User: A tyrosine is the lone aromatic residue at this site on the target, a ribbon-helix-helix CopG domain-containing protein from Gammaproteobacteria. How does a 70-residue minibinder meet it?

Target: MATLPSSRGYSRDLERLQAAAARVQVTRNEAVRQVLAMYAAKPYPLSKRRLGGERDVRLAYLPLQRSVLEAVEQGAVNAGISTAEAVRQIIRDYVQGHLIRNQVRGSRHG

Starting binder: HEYPLTPQERADFKEINRKLAELLKKMPEDEAREAFDHIQETMERVRKSSDPAERANLISQMFLFIALQS

Folding the sequences together gives this model.
């Protein structure tokens, strides 16, 4: 196990994720771990352009599998963005229903 | 190689398939095909895993995916 460094997520995205997680009786943090694990299974290019929105929800010290963290960090390095921004993009893609399509296309939905 | 579903896993697959069928009716054709394929691929990953924790995580991922799309 490794630990995701402290970061902030977009409140709207995390509220939507938390609502879906509650319907299936998982915590928000577990839902975030699952979303990051989905990305890690088939990484795609992330955007170097920062997302907009209010970043007021703390994602402090999230434990994850090391291989998942490494994949997210590599995606961040490849895009020239912080790991925190990579996490925010991956969550946004999942919440907007674009994550699977991005994996199939090998690029972000645009 | 595949490992048989436990009774709980079989019940979960049945509920996932029921929820998925309802979801697919509301989606454009291209999105429905992608969602269906994703769930089928994940179910195959469950069947091919001998690790109970991995199997449970994959099942949870399918429930979460459907809940978010609803």

Expert: The binder's third helix sets L64 and L68 against that tyrosine, Y94, and nearby nonpolar residues, while its second helix reaches the target's I100 and R101. All structures here are computed predictions, and the outcomes come from assessing their interfaces, not from measurement. Each design is compared with the parent, the best one so far.

User: What does E31->R do in the second helix?

Expert: It is expected to make little difference, so the parent stays. The glutamate only grazes the target's R101, leaving little to lose, and arginine puts a like charge nearby at no evident cost.

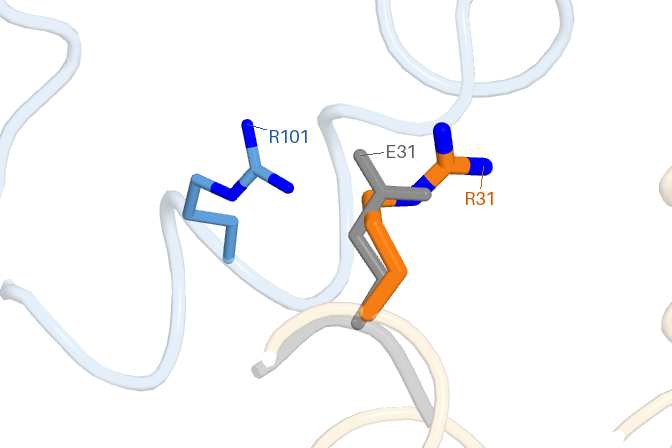
E31->R is shown beside target R101, with the old side chain gray, the new one orange and the target blue. Throughout, dashed lines are the polar contacts of just the one model drawn; the text goes by what most predictions agree on, which may be fewer bonds.

User: What about E34->D/H38->F/F63->W?

Expert: This is expected to help, and it becomes the parent. The shorter D34 gives up a salt bridge to target R101. F38 lies against target I100 and W63 against target V24, as their predecessors do. A less polar ring at 38 and a broader one at 63 may cover these nonpolar residues better, though no substitution is isolated.

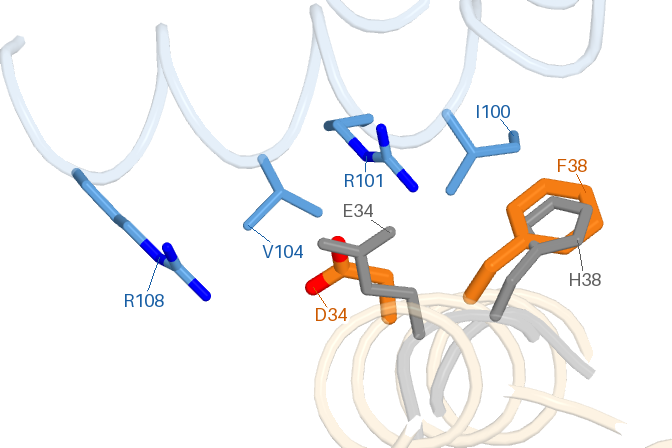
E34->D and H38->F appear with target I100, R101, V104 and R108.

User: And D34->E/Q61->E/F65->Q?

Expert: That is expected to hurt badly, and the binder cannot be placed reliably. In the parent, Q61 rests on target Q34 and M38, while F65 touches I100 and makes a backbone hydrogen bond to Y94. Adding charge and removing a ring plausibly suits this largely nonpolar surface poorly.

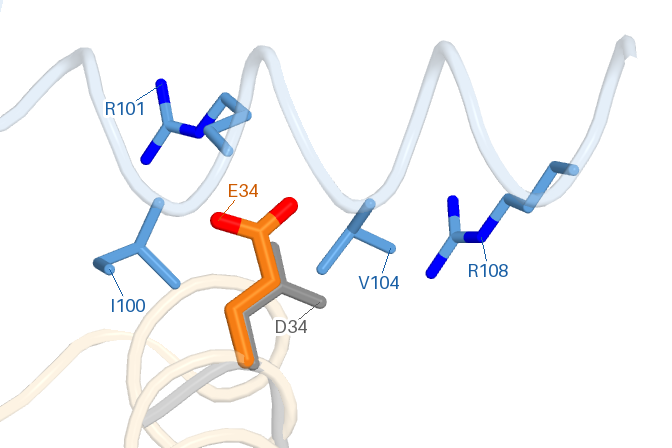
D34->E is overlaid on the parent's pose near target I100, R101 and V104.

User: How does F38->E/E41->D/A67->E/L68->I fare?

Expert: The set is expected to hurt, and its position on the target is uncertain. The parent's F38 and A67 lie against target I100 and A20, where glutamates would probably be costly to bury. The separate effects of D41 and I68 cannot be read from this design.

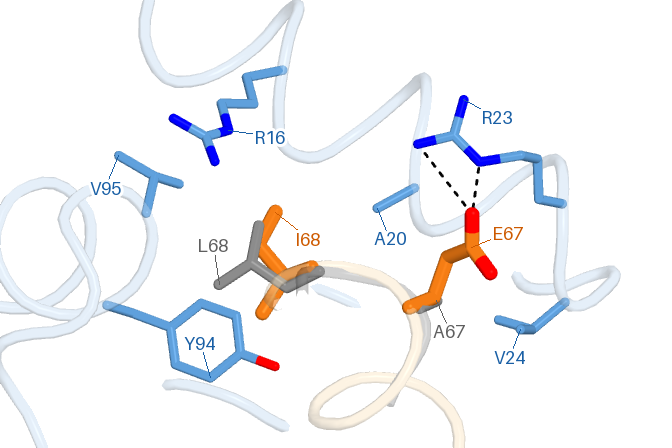
L68->I and A67->E are drawn with target R16, A20, R23, Y94 and V95.

User: What comes of R33->W/S60->T/W63->N/L68->W?

Expert: Together they are expected to hurt. W68 gains a hydrogen bond to the backbone of target V95 but leaves A20, and the binder's L64 loses target A20, A21 and Y94, suggesting that the large ring props the helix away. T60 touches target Q34 without serine's hydrogen bond, although binder N57 and Q61 form their own. N63 still meets target V24, and position 33 has no lasting contact either way.

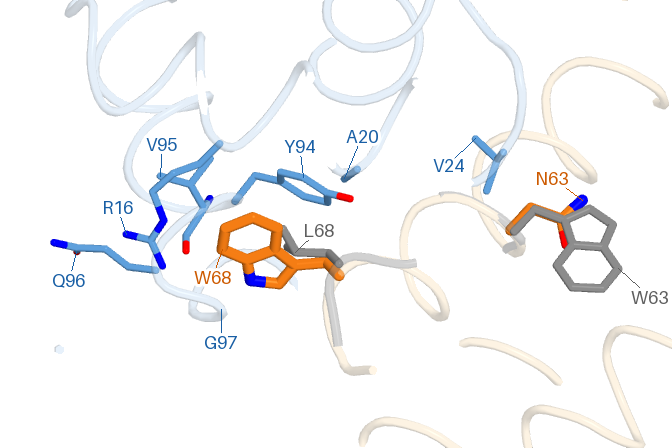
L68->W and W63->N are seen with target R16, A20, V24, Y94 and V95.

User: Suppose the design is E22->A/F65->L/L68->H/Q69->L?

Expert: It is expected to hurt greatly, with no trustworthy complex predicted. The parent's E22 and Q69 make no stable contact, so the likelier causes are the lost ring at 65 and a polar histidine facing target A20, Y94 and V95.

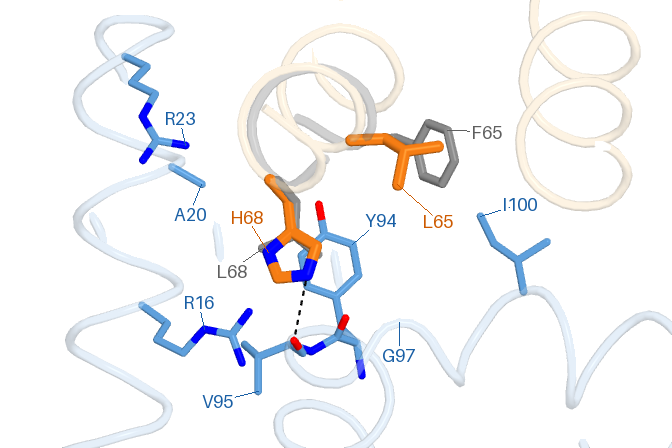
L68->H and F65->L are shown among target R16, A20, Y94, V95 and I100.

User: What does R45->M do alone?

Expert: This second-helix substitution is expected to hurt. Arginine only brushes target A41, and methionine finds no lasting partner. Elsewhere, binder D34 gains a salt bridge to target R101 while W63 comes off target V24. The binder may shift, but the local contacts do not explain the result.

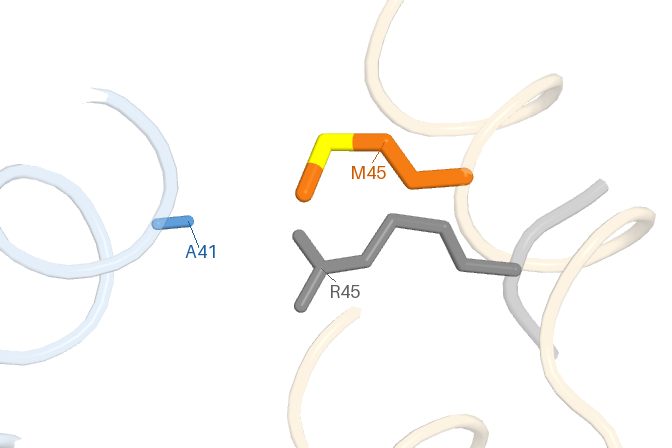
R45->M is shown next to target A41.

User: And R45->M/A67->S/L68->R?

Expert: The combination is expected to hurt severely, leaving no dependable binding arrangement. Beyond the cost of M45, it puts a hydroxyl by target A20 and a charge where leucine covers target Y94 and V95, which probably spoils the nonpolar fit.

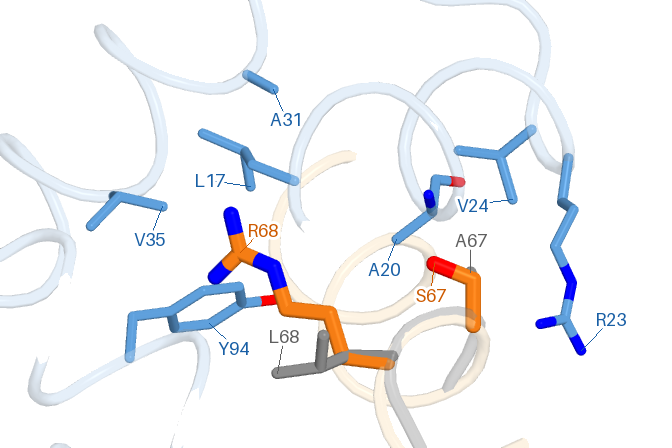
L68->R and A67->S are laid onto the parent's pose by target L17, A20, R23 and Y94.

User: What about F38->I/W63->F/S70->N?

Expert: These are expected to hurt a great deal, and the placement becomes doubtful. The side chains facing target I100 and V24 both shrink, while the terminal S70 has only a glancing contact with target R23 to lose. Since the starting binder docks with F63, losing the ring at 38 is a reasonable but unproven suspect.

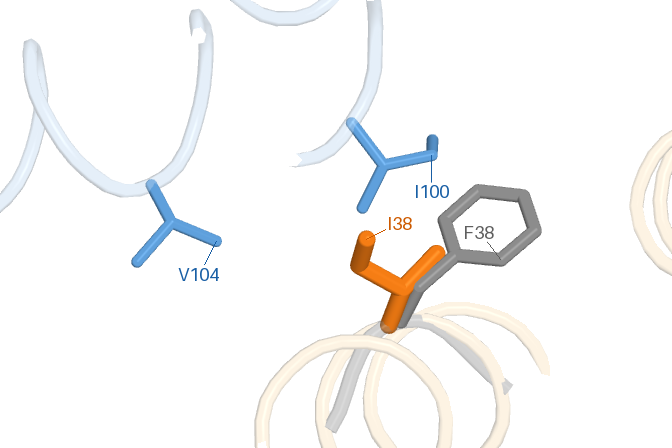
F38->I is superimposed on the parent's pose beside target I100 and V104.

User: How does D34->N/E41->P/Q61->F/L64->K compare?

Expert: It is expected to hurt sharply, and no convincing complex emerges. The parent's L64 nestles among target A20, A21, A31, Q34 and Y94, so lysine would probably bury a charge at the center of the site. Proline may also disrupt the second helix.

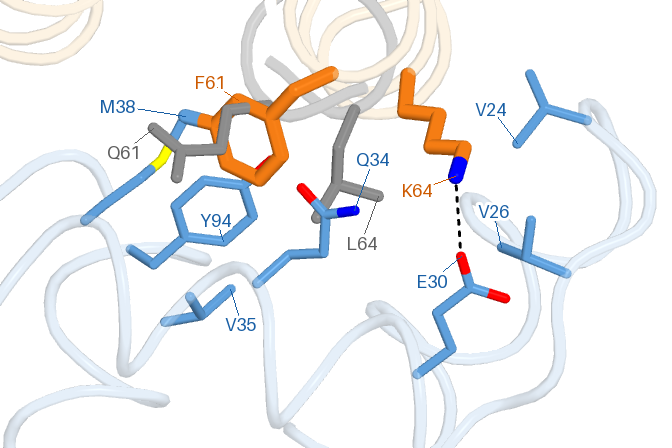
L64->K and Q61->F appear with target V24, E30, Q34, M38 and Y94.

User: What is the effect of F65->W/A67->D/S70->Q?

Expert: This design is expected to hurt heavily, with contacts too uncertain to describe. Aspartate puts a charge where alanine meets target A20, and tryptophan may crowd the space by target Y94 and I100. Either could be responsible.

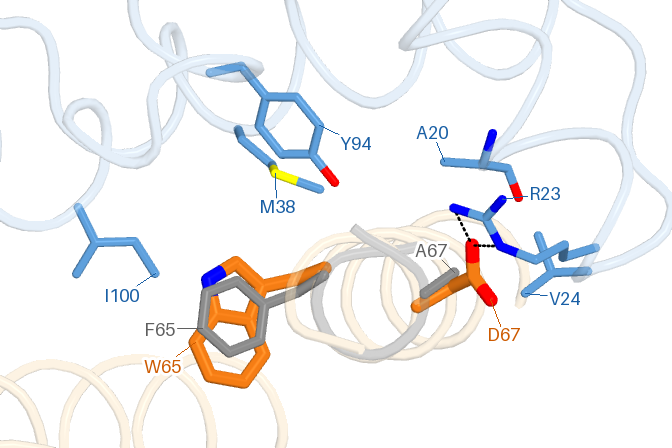
A67->D and F65->W are drawn near target A20, R23, M38, Y94 and I100.

User: And D34->Y/S60->L/A67->I/L68->I?

Expert: These are expected to help greatly, giving a new parent. Y34 lies against target R101 and V104, which aspartate hardly reaches. L60 exchanges serine's hydrogen bond to target Q34 for packing against V24, V26 and Q34, while binder N57 and Q61 take up hydrogen bonding to that glutamine. I67 touches target R23 as well as A20. I68 keeps target R16, Y94 and V95 but leaves A20, and binder L64 loses its packing with A21 and Y94. Broader nonpolar coverage plausibly outweighs those losses.

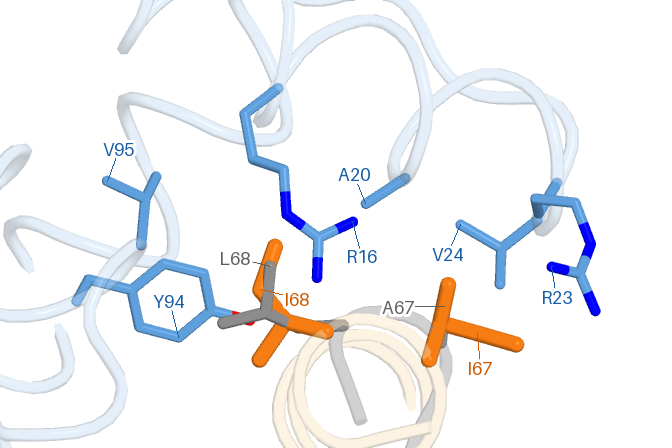
L68->I and A67->I are shown with target R16, A20, R23, Y94 and V95.

User: What if Y34->E/F38->H/L60->S/I67->A restores those starting residues?

Expert: That is expected to hurt, so the parent stands. E34 recovers the salt bridge to target R101, A67 makes a backbone hydrogen bond to R23, and L64 gains packing. However, H38 lacks phenylalanine's contact with target M38, S60 misses V24 and V26, and binder N57 and Q61 lose their bonds to target Q34 as serine regains its own. The restored polar contacts seem worth less than the coverage they replace.

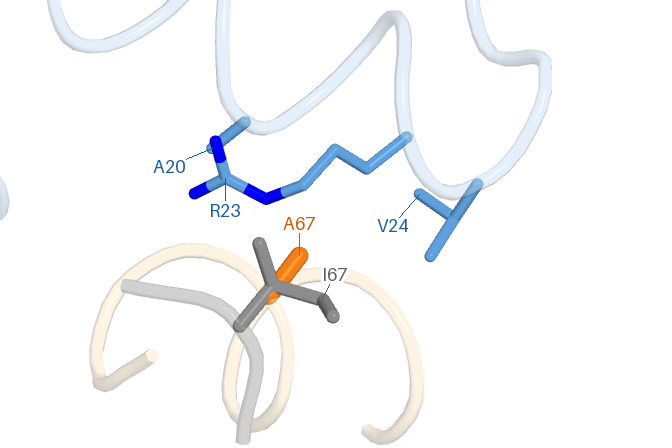
I67->A is seen beside target A20, R23 and V24.

User: What does I68->L do by itself?

Expert: It is expected to hurt considerably. Leucine still touches target Y94 and V95, but loses isoleucine's packing and backbone hydrogen bond with target R16. The bond from binder F65 to Y94 also disappears. Isoleucine branches closer to the backbone and may seat this helix end better. Leucine does reach R16 in an earlier parent, so the preference may depend on its neighbors.

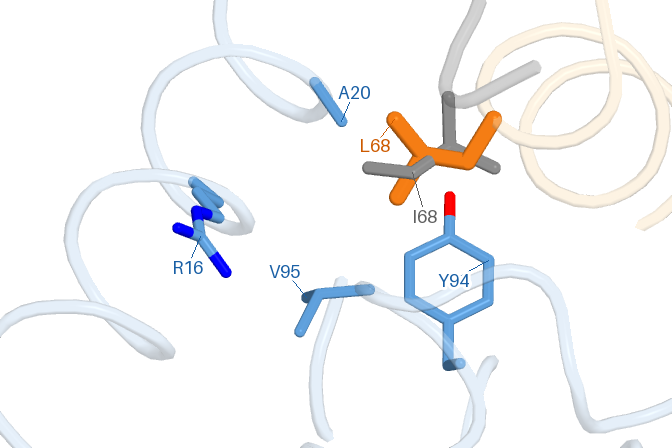
I68->L is drawn with target R16, A20, Y94 and V95.

User: How about Y34->D/L64->S/I68->Y?

Expert: The trio is expected to hurt badly, and the binder finds no well-defined position. Serine removes the central nonpolar side chain facing target A20 and A31, aspartate removes the ring on R101 and V104, and tyrosine may be too bulky at 68. Their shares cannot be separated.

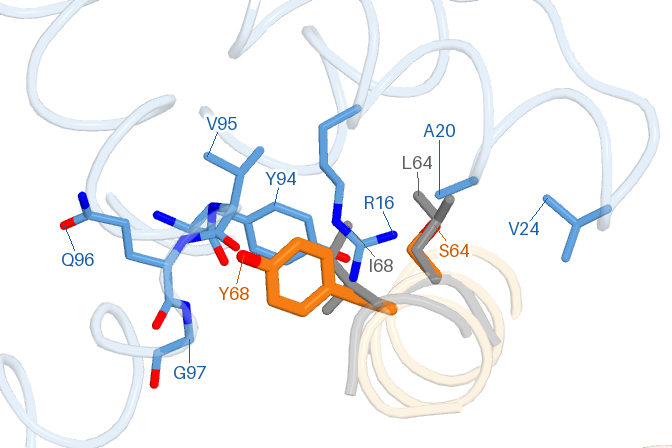
I68->Y and L64->S are placed on the parent's pose near target R16, A20, Y94 and V95.

User: And I67->A by itself?

Expert: This substitution is expected to help, and it is kept. Alanine retains contact with target A20 and R23 and adds a backbone hydrogen bond to R23. Binder L64 regains packing against target Y94 while leaving Q34, and I68 reaches A20. The smaller side chain probably lets the helix settle closer. This suggests that the earlier gain involving I67, and the loss in the grouped reversal, both come from the accompanying substitutions.

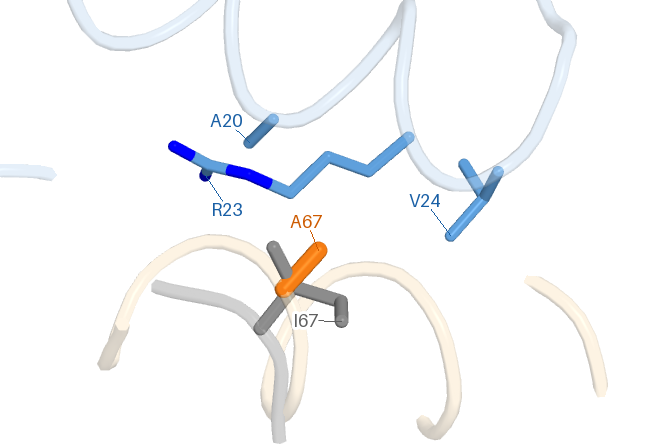
I67->A appears with target A20, R23 and V24.

User: Which design is best overall?

Expert: That last one, which carries E34->Y/H38->F/S60->L/F63->W/L68->I relative to the start. It is predicted to be far better, with a confidently modelled interface.

Its sequence is: HEYPLTPQERADFKEINRKLAELLKKMPEDEARYAFDFIQETMERVRKSSDPAERANLILQMWLFIAIQS

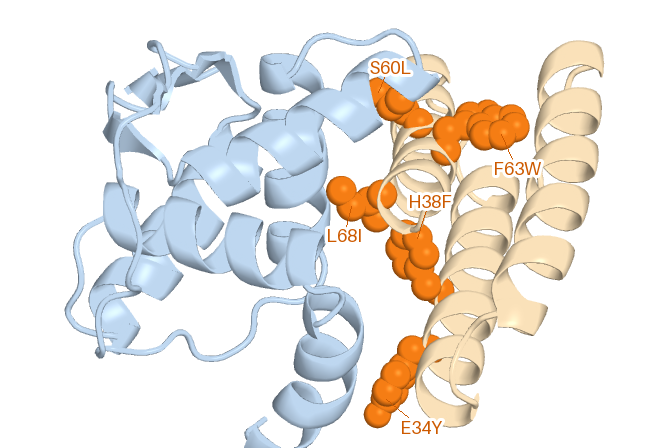
The whole final complex shows the target in pale blue and the binder in pale orange, with side chains that differ from the start as orange spheres.

User: What does this target want from a binder?

Expert: The predictions favor a closely fitted nonpolar face on the third helix. That means leucine at 64 against target A20, A31 and Y94, a small alanine at 67 by A20 and R23, and isoleucine at 68 against R16, Y94 and V95. Single substitutions support those last two choices.

With less certain individual credit, they favor leucine at 60 near target V26, and aromatic rings at 34, 38 and 63 over target R101 and V104, M38 and I100, and V24 respectively. Binder N57 and Q61 supply hydrogen bonds to target Q34, and F65 and R45 appear worth keeping.

They disfavor designs that put charge at binder positions 38, 61, 64, 67 or 68, place a ring at 68, or trade broad packing for a salt bridge to target R101.